The target was shikimate kinase from Polycladospora coralii: MQDGKRHLILIGFMGTGKSTVGKAVAELLQVPWRDTDLSLETEWGHSIPEYFKRYGENAFRQAETGMLAKCLAEKPAVITTGGGIVLHPGNRDLMIQNGYVIHLQADANTIIKRVKQDDPKRPLLAGNQVEKKVQELMQEREGYYDFADFTIDTTASSLQKIINEVVQYWQKQAV

The starting design was a 63-residue minibinder: MSSSSSSLTILIRLALEQYSEVRDRLIVALESGDSEDDEEEIERLAERYKAVKEELMRLKEKQ

A model of the two together, with the target as the first chain:
Amino acid sequence: MQDGKRHLILIGFMGTGKSTVGKAVAELLQVPWRDTDLSLETEWGHSIPEYFKRYGENAFRQAETGMLAKCLAEKPAVITTGGGIVLHPGNRDLMIQNGYVIHLQADANTIIKRVKQDDPKRPLLAGNQVEKKVQELMQEREGYYDFADFTIDTTASSLQKIINEVVQYWQKQAV
Amino acid sequence: MSSSSSSLTILIRLALEQYSEVRDRLIVALESGDSEDDEEEIERLAERYKAVKEELMRLKEKQ
Repeated sequence: MQDGKRHLILIGFMGTGKSTVGKAVAELLQVPWRDTDLSLETEWGHSIPEYFKRYGENAFRQAETGMLAKCLAEKPAVITTGGGIVLHPGNRDLMIQNGYVIHLQADANTIIKRVKQDDPKRPLLAGNQVEKKVQELMQEREGYYDFADFTIDTTASSLQKIINEVVQYWQKQAV
Repeated sequence: MSSSSSSLTILIRLALEQYSEVRDRLIVALESGDSEDDEEEIERLAERYKAVKEELMRLKEKQ
């Protein structure tokens, strides 16, 4: 295990199952699970939409960096992150210096399908707009996850298989 | 670790997936909102976000 790398950090685009996989892996390994966005909401007592409305995007991104640093200063944990945390190079540096970074990846069609099915009572009114927005964002973020130590393709894999791959990777590092 | 087949564990994982998905979409919409369609999507996502977060918290209290 490399010096300074204490955490298991999951990154990836929306729709890749980061939080679900991360919580399940933390349960299996009997370590804390920390999600940076949920931690921010707990600390603030406000939702992220309320924070954005009140303080704007720059304030959110600064708080996101601060929360990442706070989570990384705690006991070893599985840390899950928002999809945009990787855009800031300082966040990428913090993650690779303090943990083993695993990129959960899925193809565009899988992500679009999951995004379109998020509310069965209120189907998306602008499905074509959603597909276009997802494709544009994926293009904008191309390459930003490449700093990860390991990549797992979640497109056709069961949750259990993904969990096993993460745990197997972790066990190789812990020797 | 022995397999846990509790329906509560499954429900929590499903609720967490929904919460994370809606949260990520809402953040993206807030970052890039530049049209009337985006404002409508933000409002829809904010309502959905509140509902899924409440369900997640409700399920976690039972655990």

The binder's first helix lay across the target's glycine-rich loop around G15 and reached a hydrophobic patch formed by I48, P49, F52 and F60, with charged residues all around. Its second helix added mostly polar contacts. All structures and outcomes here were computed, and none was measured in an experiment. Each mutant was compared with the working design, the best so far, and its swaps were kept only if predicted binding improved.

The first mutant combined R13G, E41R and E47D. Binder R13 had formed a salt bridge with target E27, binder E41 had grazed target L124 and V130, and E47 had no regular partner. Predicted binding was reduced, and the binder could not be placed reliably. Glycine may have destabilized the helix, though the swaps were not tested separately.

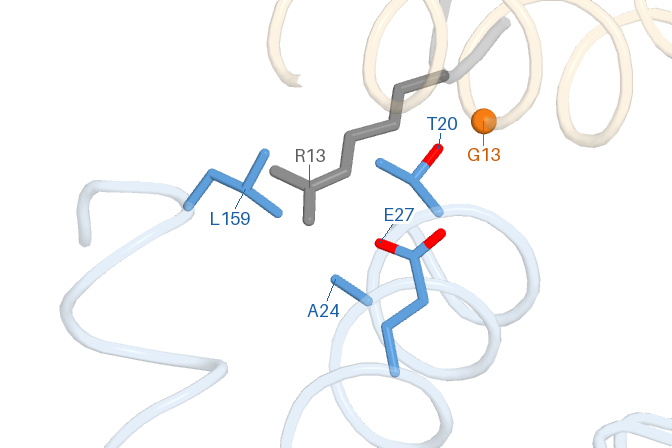
R13G is shown near target T20, A24 and E27, with the old side chain gray, the new one orange and target residues blue. In every panel, a dashed line is a polar contact in that particular model; the description keeps to bonds found in a majority of the models.

L30W replaced a binder leucine that rested against target P49 and F52. Computed binding went down. No dependable pose emerged, perhaps because tryptophan's double ring was too bulky for this patch.

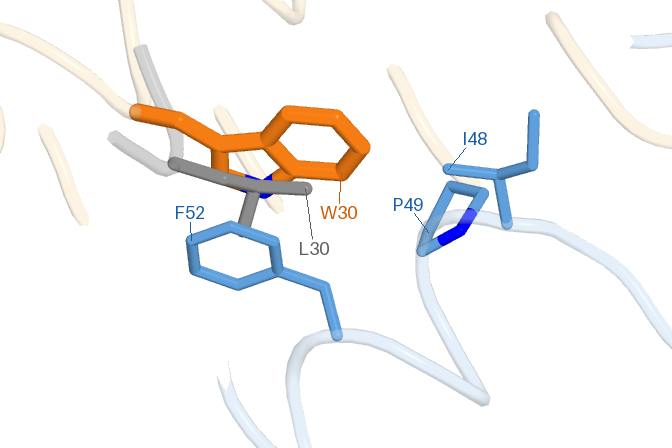
L30W is shown with target I48, P49 and F52.

L30Y exchanged the same leucine, beside target P49 and F52, for tyrosine. This mutant was predicted to bind more weakly, and its placement was uncertain. A rigid ring with a polar tip may have fitted poorly.

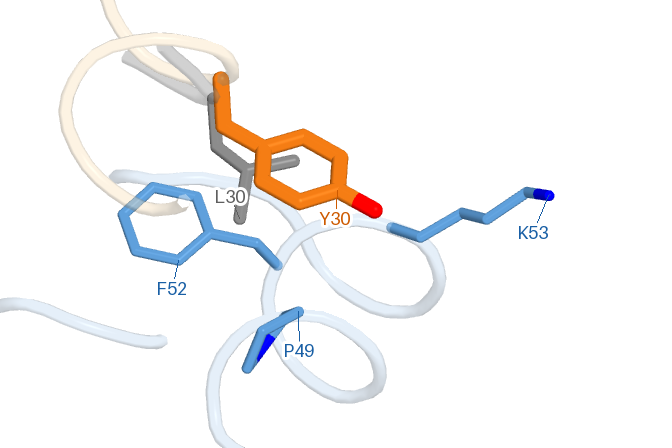
L30Y appears beside target P49, F52 and K53.

E31F changed a binder glutamate that bridged to target R61 and R141 while lying against the like-charged E57. Predicted binding fell, with no clear pose. The swap removed a possible repulsion, but a large ring probably suited these charged surroundings badly.

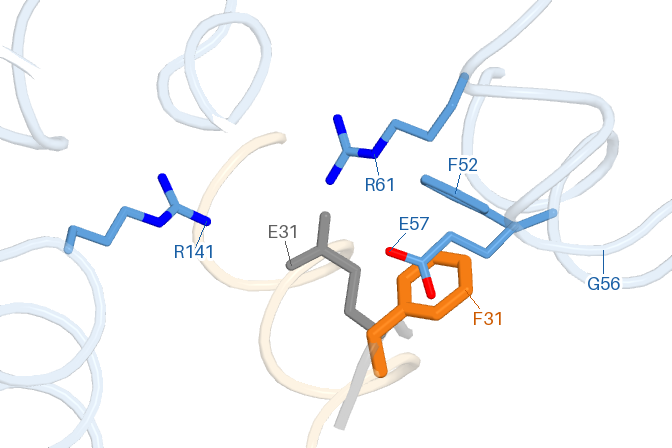
E31F is drawn among target F52, E57, R61 and R141.

L30F offered target P49 and F52 a phenylalanine in place of leucine. Computed binding dropped and the complex was poorly defined. Since phenylalanine lacks tyrosine's hydroxyl, ring shape seemed a likelier problem than polarity.

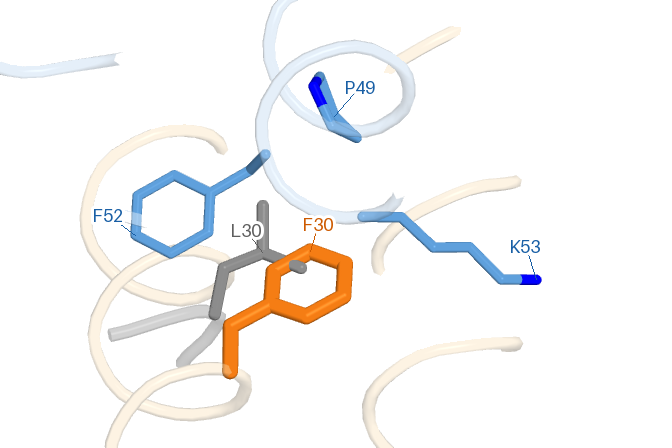
L30F is shown with target P49, F52 and K53.

V22E put an acid where the binder's valine had brushed target D118. Predicted binding was reduced. No trustworthy pose was available, but repulsion from that aspartate was a plausible cause.

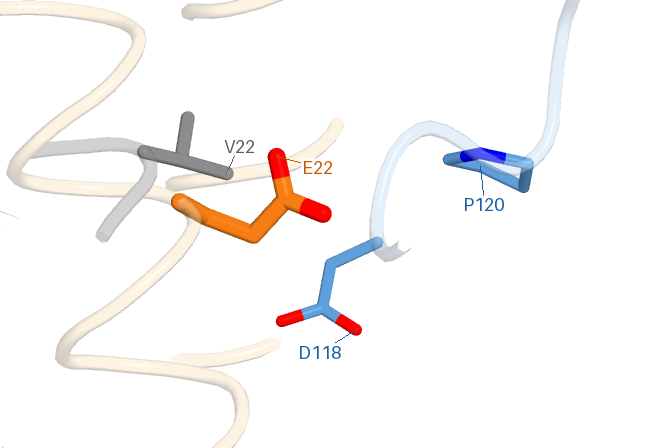
V22E appears near target D118 and P120.

L30I replaced the leucine on target P49 and F52 with its isomer. The mutant was predicted to bind more weakly and had no settled placement. Size was unchanged, so branching next to the backbone may have spoiled the fit or strained the helix.

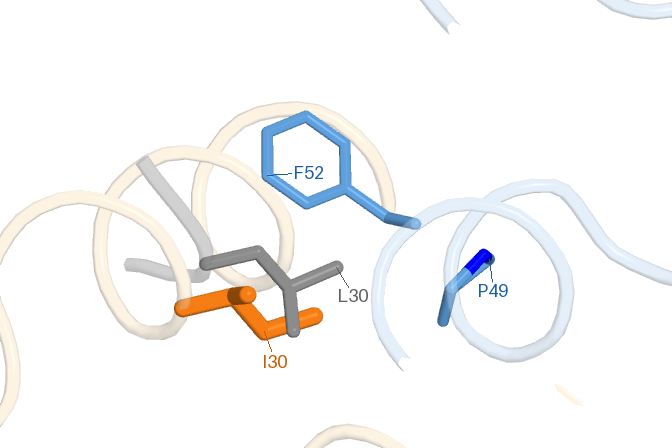
L30I is drawn beside target P49 and F52.

Another mutant joined L30I to D34Y and D38E. Binder L30 had touched target P49 and F52, loop residue D34 had no consistent contact, and D38 had paired with target K133. Computed binding went down, leaving the pose uncertain. L30I alone had done likewise, so little could be learned about its companions.

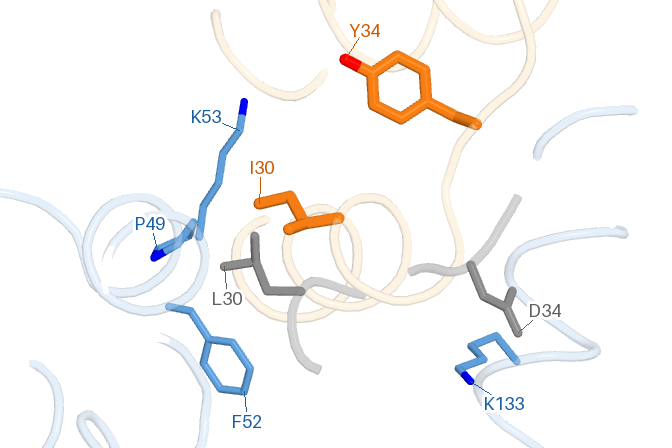
L30I and D34Y are shown with target P49, F52, K53 and K133.

D24E lengthened a binder aspartate that touched target M14 and formed a salt bridge with K18, close to the target's acidic D37. Predicted binding improved greatly, and this mutant became the working design. The glutamate retained the M14 and K18 contacts, packed against target G82 and hydrogen-bonded to the backbone of G83. The extra methylene apparently carried the charge away from D37 and within reach of a backbone partner. Even a conservative swap can matter when it repositions a charge.

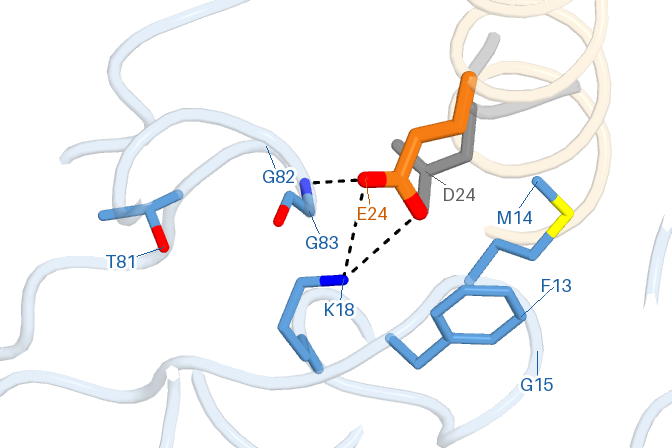
D24E is drawn among target M14, K18, G82 and G83.

L26Q and E31M came next. Binder L26 had leaned on target P49, while E31 had touched target F52 and E57 and bridged to R61 and R141. Predicted binding was essentially unchanged, so neither was kept. Q26 still met P49, and M31 still met F52 and E57 but gave up the salt bridges. Elsewhere, hydrogen bonds to target T20 and G17 appeared and one to S19 disappeared. Relief from the repulsion with E57 may have offset the lost attraction.

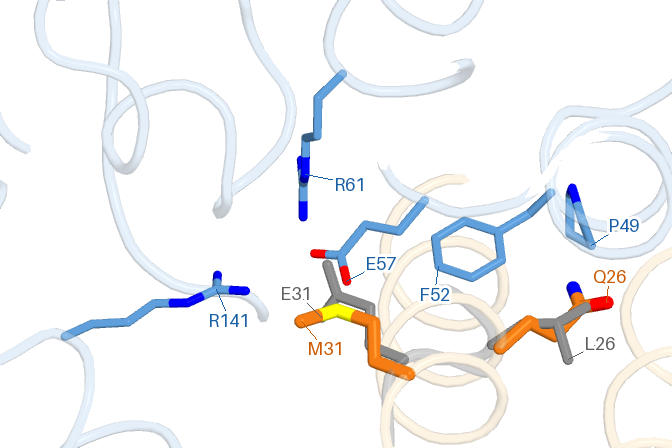
E31M and L26Q appear with target P49, F52, E57, R61 and R141.

L26W was paired with Y49L. Both original binder residues had contacted target P49, and Y49 had also hydrogen-bonded to target E41. Computed binding fell sharply, with no reliable pose. Crowding by tryptophan, loss of the tyrosine's hydrogen bond, or both could have been responsible.

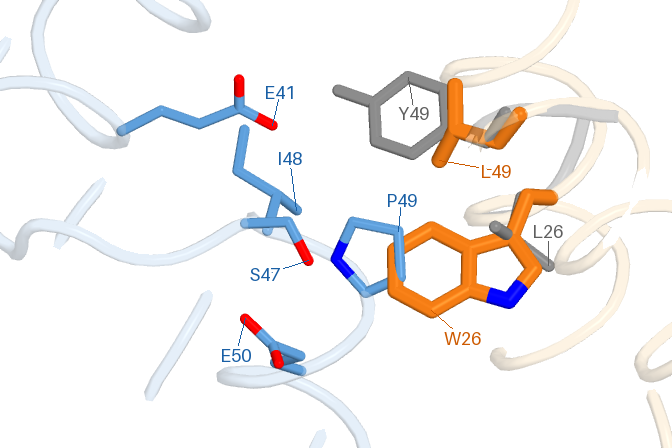
Y49L and L26W are overlaid on the earlier pose beside target E41, S47 and P49.

S20L replaced a binder serine that hydrogen-bonded to target S19. This mutant was predicted to bind far more weakly and could not be positioned with confidence. Leucine's side chain cannot make that bond, and it was probably too large for this polar spot.

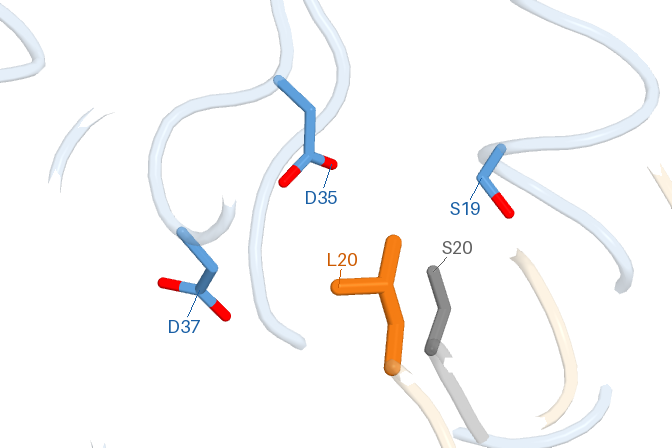
S20L is shown with target S19, D35 and D37.

E24W and L30W were tried together. Binder E24 had engaged target M14, K18, G82 and G83, and L30 had covered P49 and F52. Predicted binding was greatly reduced, and no convincing complex formed. L30W had already been unfavorable alone, and trading the glutamate's polar bonds for a bulky ring likely added to the cost.

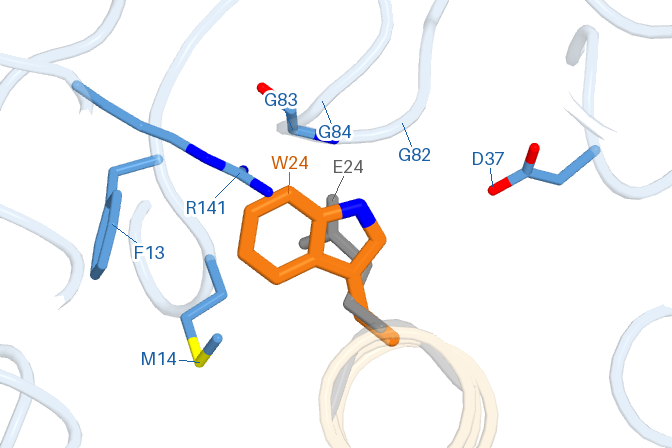
E24W is overlaid on the earlier pose near target M14, D37, G82 and G83.

E31F was then made in the design carrying E24, where binder E31 lay against target F52 and E57 and paired with R61 and R141. Computed binding went down steeply, without a credible pose. Because methionine had been tolerated alongside L26Q, the ring seemed more to blame than the missing charge.

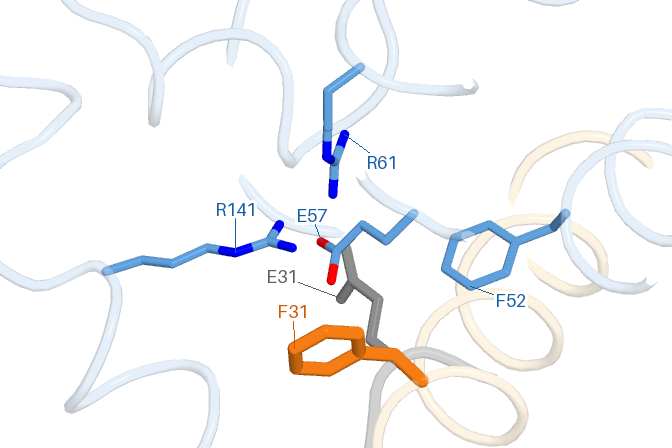
E31F appears among target F52, E57, R61 and R141.

The next mutant carried R13V, L26I and E31Y. Binder R13 had no stable contact at this stage, L26 touched target P49, and E31 sat by target F52, E57, R61 and R141. Much weaker binding was predicted, and the arrangement was unresolved. Another ring at position 31 was a likely cause, although valine and isoleucine also favor helices less than the residues they replaced.

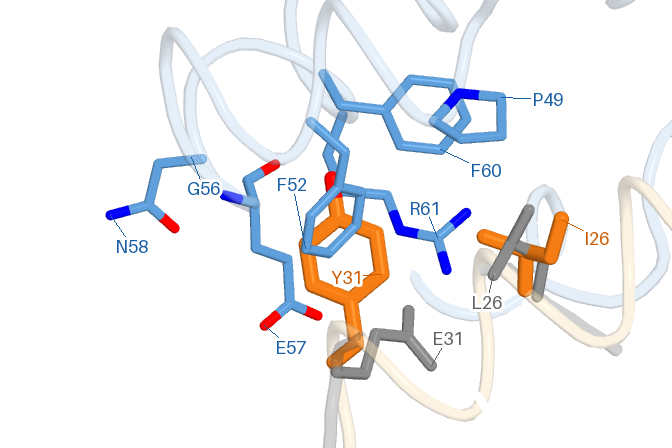
E31Y and L26I are overlaid on the earlier pose with target P49, F52, E57 and R61.

E21M was combined with L30M. Binder E21 had hydrogen-bonded to the backbone of target G15, and L30 had rested on P49 and F52. Computed binding went up, and both swaps entered the working design. M21 packed against target R114, V115 and D118, while M30 kept the leucine's partners and reached target K53. Some contacts were lost, including binder E31's bridge to target R141. Flexible, unbranched methionine may have followed these surfaces more closely, but neither swap could be credited alone.

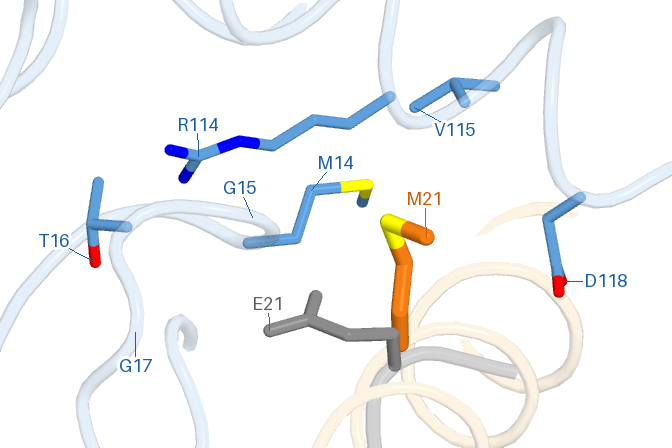
E21M is drawn with target G15, R114, V115 and D118.

M21I and L26M followed, changing the binder methionine on target R114, V115 and D118 and the leucine on target P49. Predicted binding stayed about the same, and the working design was retained. I21 touched target G15 in place of D118, M26 still met P49, and polar links to target S19 and D119 were lost elsewhere. Both positions seemed to accept some variety among medium-sized side chains.

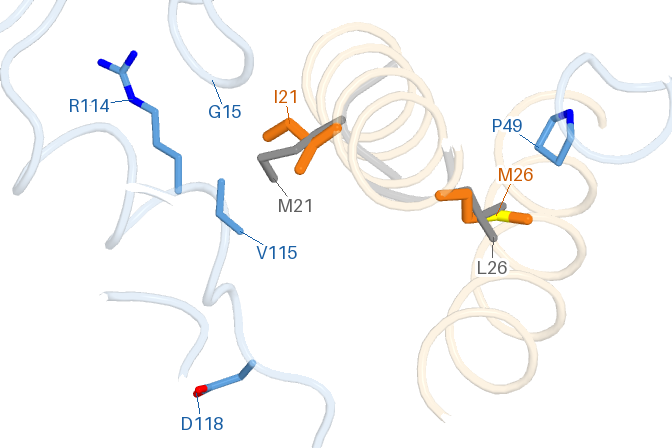
M21I and L26M appear with target G15, P49, R114, V115 and D118.

R13Y, V22T and K60E were made together. Binder R13 now lay against target T20, hydrogen-bonded to it through the backbone and bridged to target E27. V22 only skimmed target D118, and K60 had no lasting contact. The mutant was predicted to bind more tightly, and all three swaps were kept. Y13 preserved the T20 contacts, packed along target K23 and A24, and hydrogen-bonded to E27. T22 and E60 gained no partners, while binder R48 came against target D119. The tyrosine's broader packing was the likeliest explanation, though no mutant isolated it.

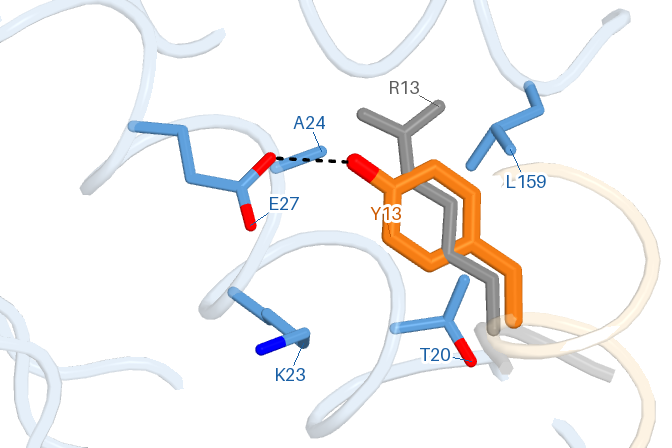
R13Y is shown beside target T20, K23, A24 and E27.

That mutant was the best design overall, carrying R13Y, E21M, V22T, D24E, L30M and K60E, with a confidently modelled interface and predicted binding far above the start: MSSSSSSLTILIYLALEQYSMTRERLIVAMESGDSEDDEEEIERLAERYKAVKEELMRLEEKQ

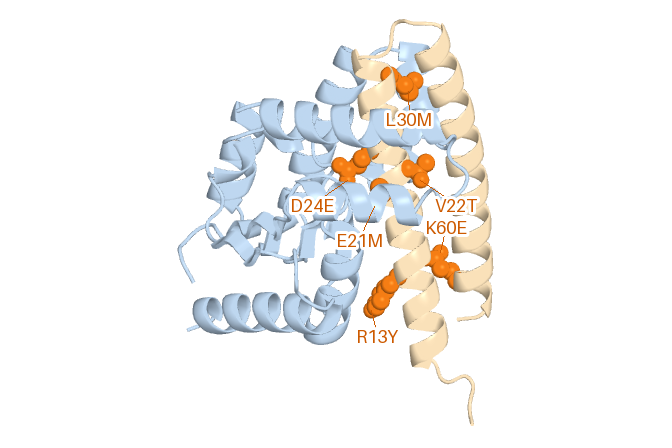
The final complex is shown with the target pale blue, the binder pale orange and the side chains changed from the start as orange spheres.

Against this target, the predictions most clearly favored glutamate at binder position 24, long enough to reach both target K18 and the G83 backbone. Within combined swaps, they favored tyrosine at 13 along the target helix from T20 to E27, a medium-sized hydrophobic residue at 21 against target R114 and V115, and flexible methionine at 30 over target P49 and F52. They also supported keeping a small polar serine at 20 and, less certainly, the tyrosine at 49 that bonded to target E41. The choices to avoid were aromatic rings at 30 or 31, isoleucine at 30, leucine at 20 and glutamate at 22, with tryptophan at 24 or 26 also suspect.